Mutating a minibinder against tRNA-dihydrouridine synthase B

Target, Bacteroidota tRNA-dihydrouridine synthase B (possibly a single domain): MVGRASFGTPWIFREIKHYLETGEELPKEPFSWYLDVLKQQINQSVNRLDERRGILHSRRHLAATPLFKGIPDFKSTRIAMLRANTMDELFEIMDGIEEKFGLR

Starting binder, 94 residues: DDDDDDDDMDYFFSLINAGVDIVDDSVEKIKKIDPDFDDDEAVDDVLDIYDFALDELASDDYDDEDLEEKIISKFGKLLNKLSTAYAAAIAKRQ

Structure prediction before any mutation:
């Protein structure tokens, strides 16, 4: 039944598995945890493919993710992430989000 | 309208990702006939479409219908190139 790509929400399968095994929802993780899950997915895509194709796949995930929804004044940062052409550039932007927007 | 920047970006990125799905399907179809098909140009074209849309969205100088039409047109040109590549792959396979 899962048939759909989990673009932007790679943690969803862990949450489904936990609910099926225990009948309870997982407690929410800190923002940084979800950000790290996205970074791991990006790293895996770049390593599995090549940097250019990994960045393309990353743009699709970052364009679809709800993780940043509701952050005020986020437009320029969202655009900057989608424009990044290397994993290092992308991760530097992502690593700065919590402090820049006060999400800690 | 200015307050809906996230909704506008969501719409245009959804449009682009739908176009990328069609491009991916077309490339996969070509690769089933010609496994050595080089999709580098298609990847570049998709990244260019993202960059184009991001430039427009960052400028705040765009008209929604005009931007939508341009994105669709750019995917149309890319899909026409892939249609030609598909025909060439079929001809080569004989």
């Amino acid at each position: 039944m899962v048939g759909r790509a989990s673009f932007g929400t790679p943690w969803i399968f862990r949450e489904i598995k936990h609910y099926l095994e225990t009948g309870e929802e997982l407690p929410k993780e800190p923002f940084s945890w979800y950000l790290d899950v996205l970074k791991q997915q990006i790293n895996q895509s770049v390593n599995r493919l090549d940097e250019r194709r990994g960045i393309l796949h990353s743009r699709r995930h970052l364009a679809a993710t709800p993780l940043f929804k509701g952050i005020p004044d986020f437009k320029s940062t969202r655009i900057a992430m989608l424009r990044a052409n290397t994993m290092d550039e992308l991760f530097e932007i992502m690593d700065g989000i919590e402090e820049k927007f006060g999400l800690r | 309208d200015d307050d809906d920047d996230d909704d506008d970006m969501d719409y245009f990125f959804s449009l682009i990702n739908a176009g990328v799905d069609i491009v991916d399907d077309s490339v996969e179809k070509i690769k089933k006939i010609d496994p050595d098909f080089d999709d580098d140009e298609a990847v570049d074209d998709v990244l260019d479409i993202y960059d184009f849309a991001l430039d427009e969205l960052a400028s705040d100088d765009y008209d929604d219908e005009d931007l939508e039409e341009k994105i669709i047109s750019k995917f149309g040109k890319l899909l026409n190139k892939l249609s030609t590549a598909y025909a060439a792959a079929i001809a080569k396979r004989q």

The target site is mostly helical and rich in positive charge. Arg52, Arg53, Arg59, Arg60, Lys69, Lys75, Arg78 and Arg83 share it with nonpolar Leu56, Ala63, Ile79 and Leu82. The acidic binder meets it with helices 1 and 2 and nearby loops. All structures and binding effects here are computed, not measured at the bench. Each mutant is made from, and compared with, the template, meaning the best design so far; all mutations are in the binder.

1. Asp2 to Asn and Val20 to Ile, in helix 1. Asp2 has no lasting contact, and Val20 rests on target Arg60. The pair gives a predicted gain and becomes the template. Asn2 grazes target Pro72 and Asp73, while Ile20 stays on Arg60. Its extra carbon may cover the arginine's stem better, but the two mutations are not separated.

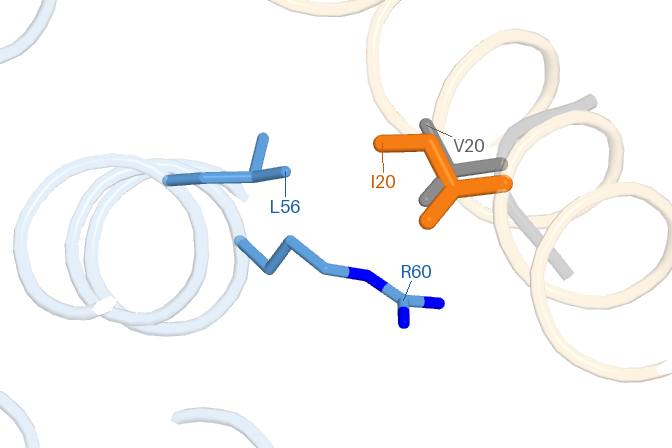
Val20 to Ile beside target Leu56 and Arg60, with the old side chain gray, the new one orange and target residues blue. These views use one predicted model apiece and draw its polar contacts as dashes; the description keeps to bonds found in a majority of the models.

2. Phe13 to Ala and Ile20 to Met, in helix 1. Phe13 lies against target Ala63, Arg78 and Leu82, and Ile20 against Arg60. A predicted loss follows. Ala13 reaches only Ala63; Met20 adds target Leu56, but binder Asn17 loses its hydrogen bonds to Arg60. Removing the ring with no compensating interaction is a plausible cost, though Met20 may contribute.

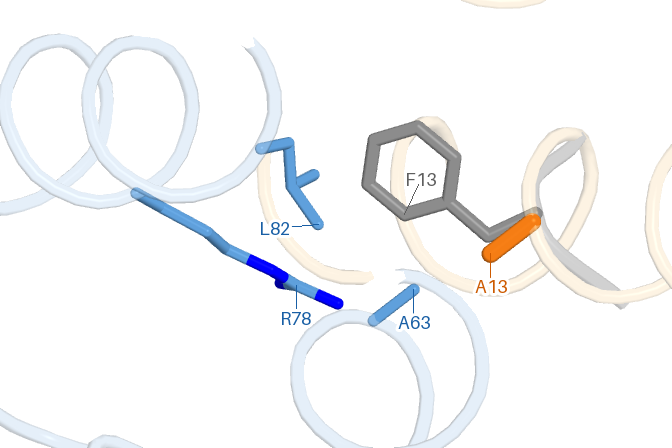
Phe13 to Ala, with target Ala63, Arg78 and Leu82.

3. Asp10 to Lys and Phe13 to Asp, in helix 1. Asp10 forms salt bridges with target Lys69 and Arg78, near Phe13's patch of Ala63, Arg78 and Leu82. Predicted binding is about unchanged, and the template stays. Lys10 finds no stable partner, but Asp13 keeps Ala63 and pairs with Arg78, and binder Asp51 gains a bridge to target Arg83. The new charge pairs may offset what is removed.

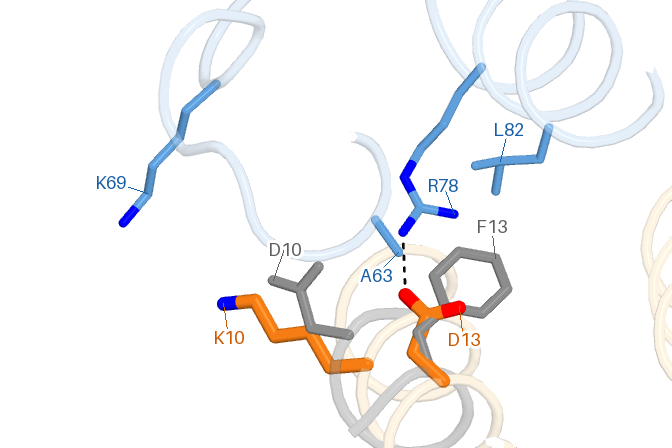
Phe13 to Asp and Asp10 to Lys, with target Ala63, Lys69, Arg78 and Leu82.

4. Asp39 to Tyr, in the loop before helix 2, and Leu54 to Phe, within that helix. Asp39 pairs with target Arg53; Leu54 sits among target Ile79, Leu82 and Arg83. The predicted loss is large. The binder cannot be placed reliably, so there are no new contacts to interpret. A missing charge and a crowded ring are both possible causes.

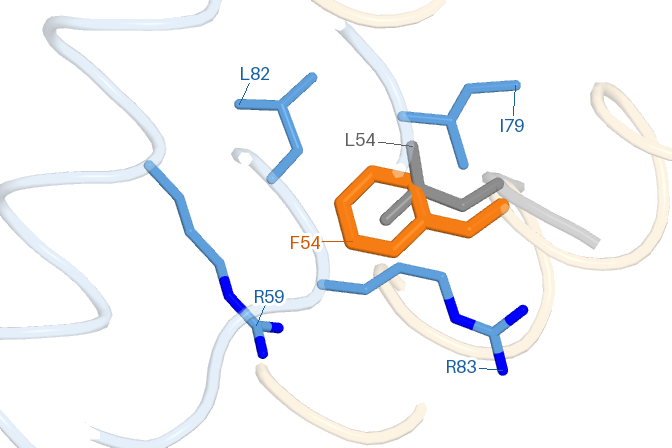
Leu54 to Phe, with target Arg59, Ile79, Leu82 and Arg83.

5. Asn2 to Arg, at the start of helix 1, where Asn2 skims target Pro72 and Asp73. The prediction hardly moves, and the mutation is dropped. Arg2 only brushes Asp73, probably too loosely for the opposite charges to matter.

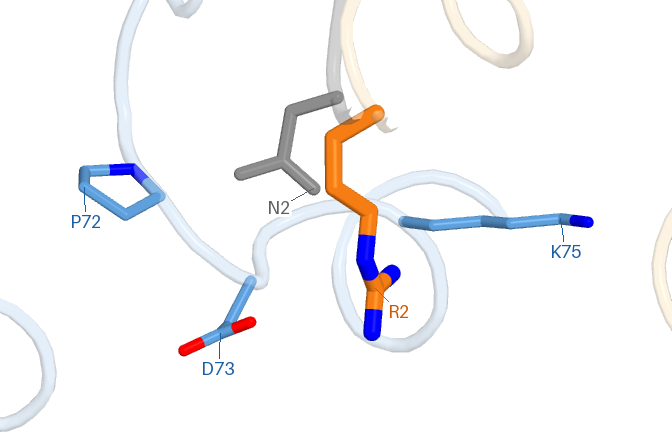
Asn2 to Arg, with target Pro72, Asp73 and Lys75.

6. Leu47 to Tyr, in helix 2. Leu47 contacts target Leu56 and Arg59, with a backbone hydrogen bond to the latter. This brings a predicted gain, and Tyr47 joins the template. It spreads over target Arg52, Ile55, Leu56 and Arg59 and hydrogen-bonds to the backbone of Arg52 and Leu56. A broad ring with an anchoring hydroxyl likely explains the benefit.

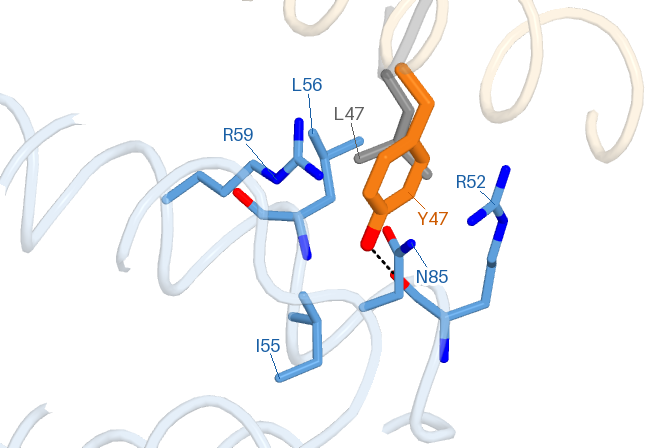
Leu47 to Tyr, with target Arg52, Ile55, Leu56, Arg59 and Asn85.

7. Tyr47 to Trp and Asp51 to Leu, in helix 2. Tyr47 holds the contacts just described, and Asp51 pairs with target Arg59. The result is a large predicted loss. Trp47 keeps the packing and reaches target Asn85 but lacks the backbone hydrogen bonds; Leu51 scarcely meets Arg59. Binder Asn17 also loses its bonds to target Arg60. Nonpolar bulk seems a poor substitute for these polar links.

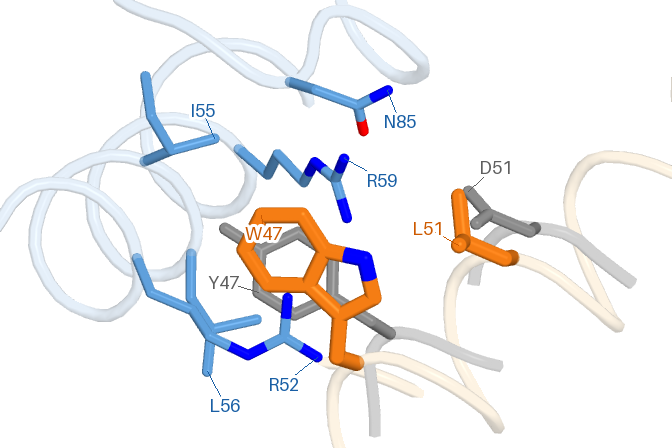
Tyr47 to Trp and Asp51 to Leu, with target Arg52, Ile55, Leu56, Arg59 and Asn85.

8. Asp6 to Gln and Met9 to Tyr, in helix 1. Asp6 bridges to target Arg78, and Met9 lies along target Lys75, Arg78 and Ile79. Together they cause a large predicted loss. Gln6 offers Arg78 only a hydrogen bond, Tyr9 retains only Arg78, and binder Asp10 and Phe13 lose their hold on that arginine. Either the missing charge or the rigid ring could unsettle this cluster.

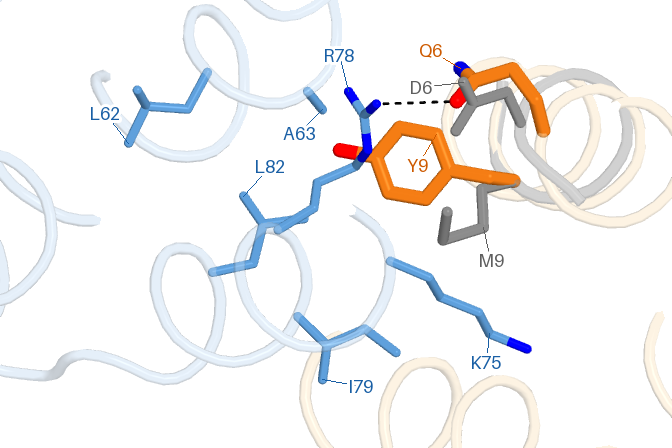
Met9 to Tyr and Asp6 to Gln, with target residues including Lys75, Arg78 and Ile79.

9. Ile72 to Asp, in helix 3, at a position without persistent target contact. The change is predicted to be about neutral and is not kept. Asp72 also finds no partner, which suggests that extra negative charge does little away from the interface.

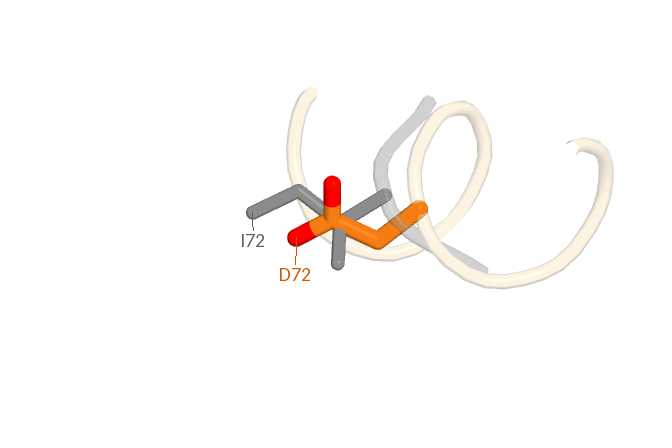
Ile72 to Asp, with no target residue near enough to draw.

10. Asn2 to Thr, replacing the light touch of helix 1 on target Pro72 and Asp73. Predicted binding stays roughly level, so Asn2 remains. Thr2 just grazes Asp73; as with arginine, this edge position appears tolerant.

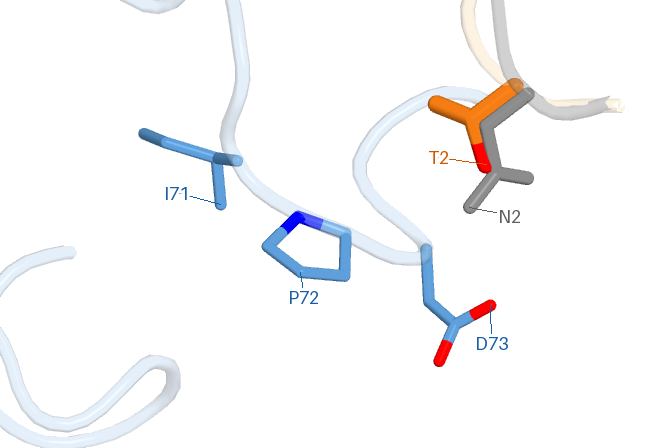
Asn2 to Thr, with target Ile71, Pro72 and Asp73.

11. Asn17 to Tyr, in helix 1, and Asp39 to Gln, in the loop. Asn17 leans on and hydrogen-bonds to target Arg60, while Asp39 pairs with target Arg53. This mutant shows a large predicted loss. Tyr17 bonds to the target backbone at Leu56 and Arg60, yet binder Ile20 and Asp24 lose their Arg60 contacts. Gln39 makes only a hydrogen bond to Arg53, which now lies near the like charge of binder Lys31. Disruption around either arginine could be responsible.

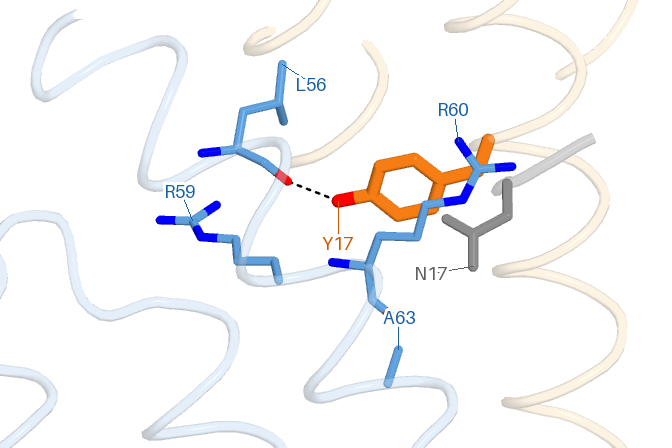
Asn17 to Tyr, with target Leu56, Arg59, Arg60 and Ala63.

12. Met9 to Trp and Phe13 to Glu, in helix 1. Between them, the old residues cover target Ala63, Lys75, Arg78, Ile79 and Leu82. A large loss is predicted. Trp9 shifts to Ala63, Arg78 and Leu82, bonding to the Ala63 backbone. Glu13 touches only Ala63, without the Arg78 bridge that Asp13 makes in mutant 3, and binder Asp10 loses its own bridge there. As in mutant 8, a ring at position 9 may disturb its neighbors, though neither mutant isolates it.

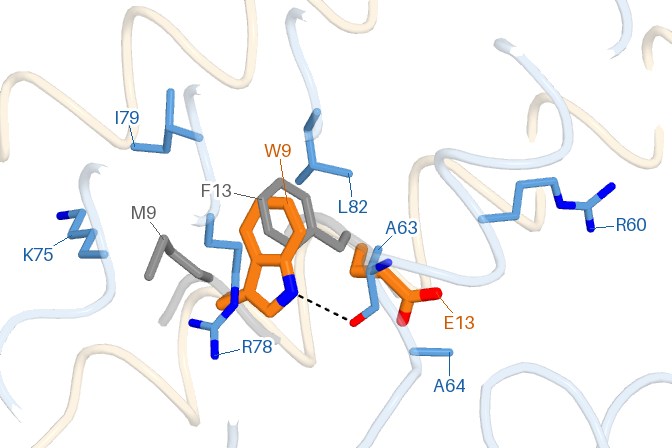
Met9 to Trp and Phe13 to Glu, with target residues including Ala63, Lys75, Arg78, Ile79 and Leu82.

13. Ile20 to Ala, in helix 1, and Tyr47 to Leu, in helix 2. Ile20 contacts target Arg60; Tyr47 spans target Arg52, Ile55, Leu56 and Arg59. The outcome is a predicted loss. Ala20 still meets Arg60, while Leu47 gives up Ile55 and tyrosine's hydrogen bonds, regaining the backbone bond to Arg59. Undoing mutant 6 probably accounts for at least part of the cost.

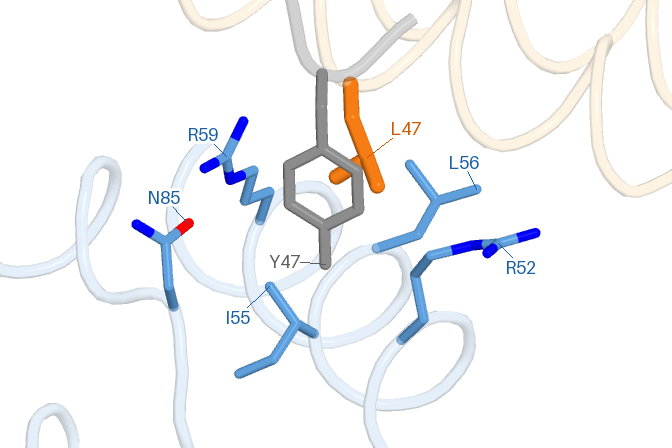
Tyr47 to Leu, with target Arg52, Ile55, Leu56, Arg59 and Asn85.

14. Tyr47 to Leu and Tyr50 to Phe, in helix 2. Both tyrosines rest on target Leu56 and Arg59, and Tyr47 extends to target Arg52 and Ile55. No clear change is predicted, and the template stands. Leu47 again lacks Ile55 and the hydroxyl's bonds, while Phe50 keeps the same partners. Since leucine alone is less favorable at 47, Phe50 may be compensating.

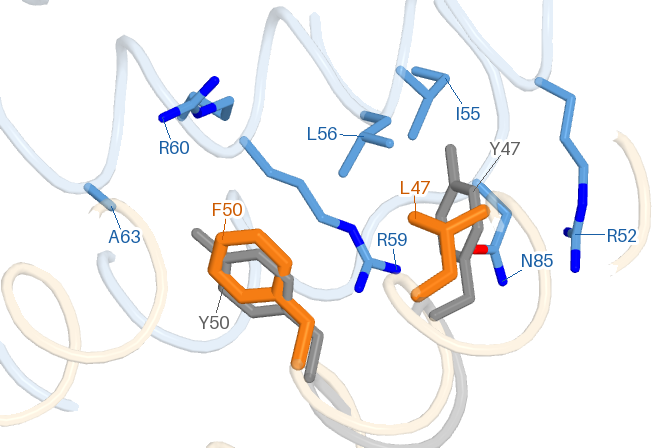
Tyr47 to Leu and Tyr50 to Phe, with target residues including Arg52, Ile55, Leu56 and Arg59.

15. Val43 to Met and Ala58 to Lys, toward opposite ends of helix 2. Val43 sits on target Arg53, and Ala58 lightly touches target Ile79 and Arg83. The pair produces a large predicted loss. Met43 extends to target Arg52 and Leu56, and Lys58 settles on Ile79, but binder Tyr47 loses target Ile55 and binder Met9 loses Ile79. The longer chains may displace useful contacts, and lysine adds positive charge near a basic surface.

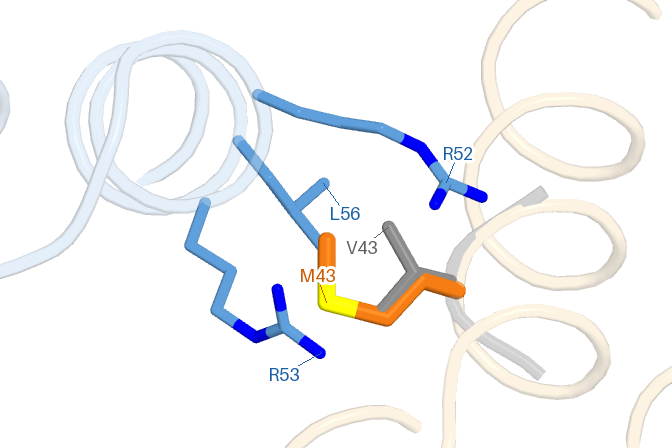
Val43 to Met, with target Arg52, Arg53 and Leu56.

16. Tyr50 to Phe, in helix 2, and Gly76 to Ala, in helix 3. Tyr50 lies on target Leu56 and Arg59; Gly76 has no regular target partner. A predicted gain results, and both are kept. Neither position changes partners, so the contacts do not explain it. Shedding a hydroxyl may ease burial of the ring, consistent with mutant 14, and alanine may steady the helix.

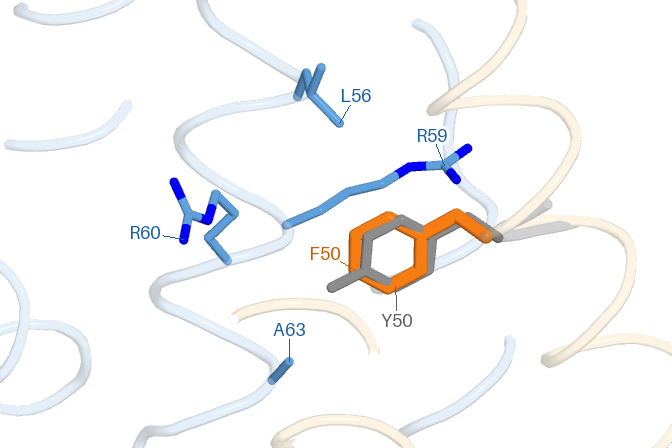
Tyr50 to Phe, with target Leu56, Arg59, Arg60 and Ala63.

Mutant 16 is the best design overall, with a confidently modelled interface and a large predicted gain over the start. It carries Asp2 to Asn, Val20 to Ile, Leu47 to Tyr, Tyr50 to Phe and Gly76 to Ala.

Final binder: DNDDDDDDMDYFFSLINAGIDIVDDSVEKIKKIDPDFDDDEAVDDVYDIFDFALDELASDDYDDEDLEEKIISKFAKLLNKLSTAYAAAIAKRQ

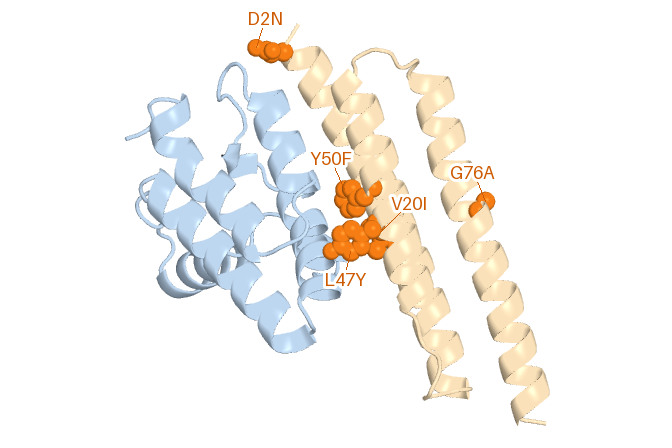
The final complex, with the target pale blue, the binder pale orange and side chains that differ from the start as orange spheres.

For this target, the predictions favor a nonpolar core bordered by acids. On binder helix 2, tyrosine at 47 has the clearest support, combining packing with hydrogen bonds to the target backbone. Val43, Val46, Phe50 and Leu54 extend that surface. On helix 1, the favored set is flexible Met9 and aromatic Phe13 around target Arg78, with polar Asn17 and branched Ile20 on target Arg60. Aspartate at 13 is tolerated in one pairing, where it bridges to Arg78. Binder aspartates 6, 10, 21, 24, 39, 40, 44, 51, 55 and 60 meet the surrounding arginines and lysines, while the isolated changes at binder positions 2 and 72 matter little.

The predictions disfavor mutants with bulkier side chains at binder positions 9, 17, 43, 54 or 58, tryptophan at 47, or no acid at 6, 39 or 51. These warnings all come from paired mutations, so the individual costs remain uncertain. In general, a new contact appears worthwhile when it leaves the neighboring packing and polar links in place.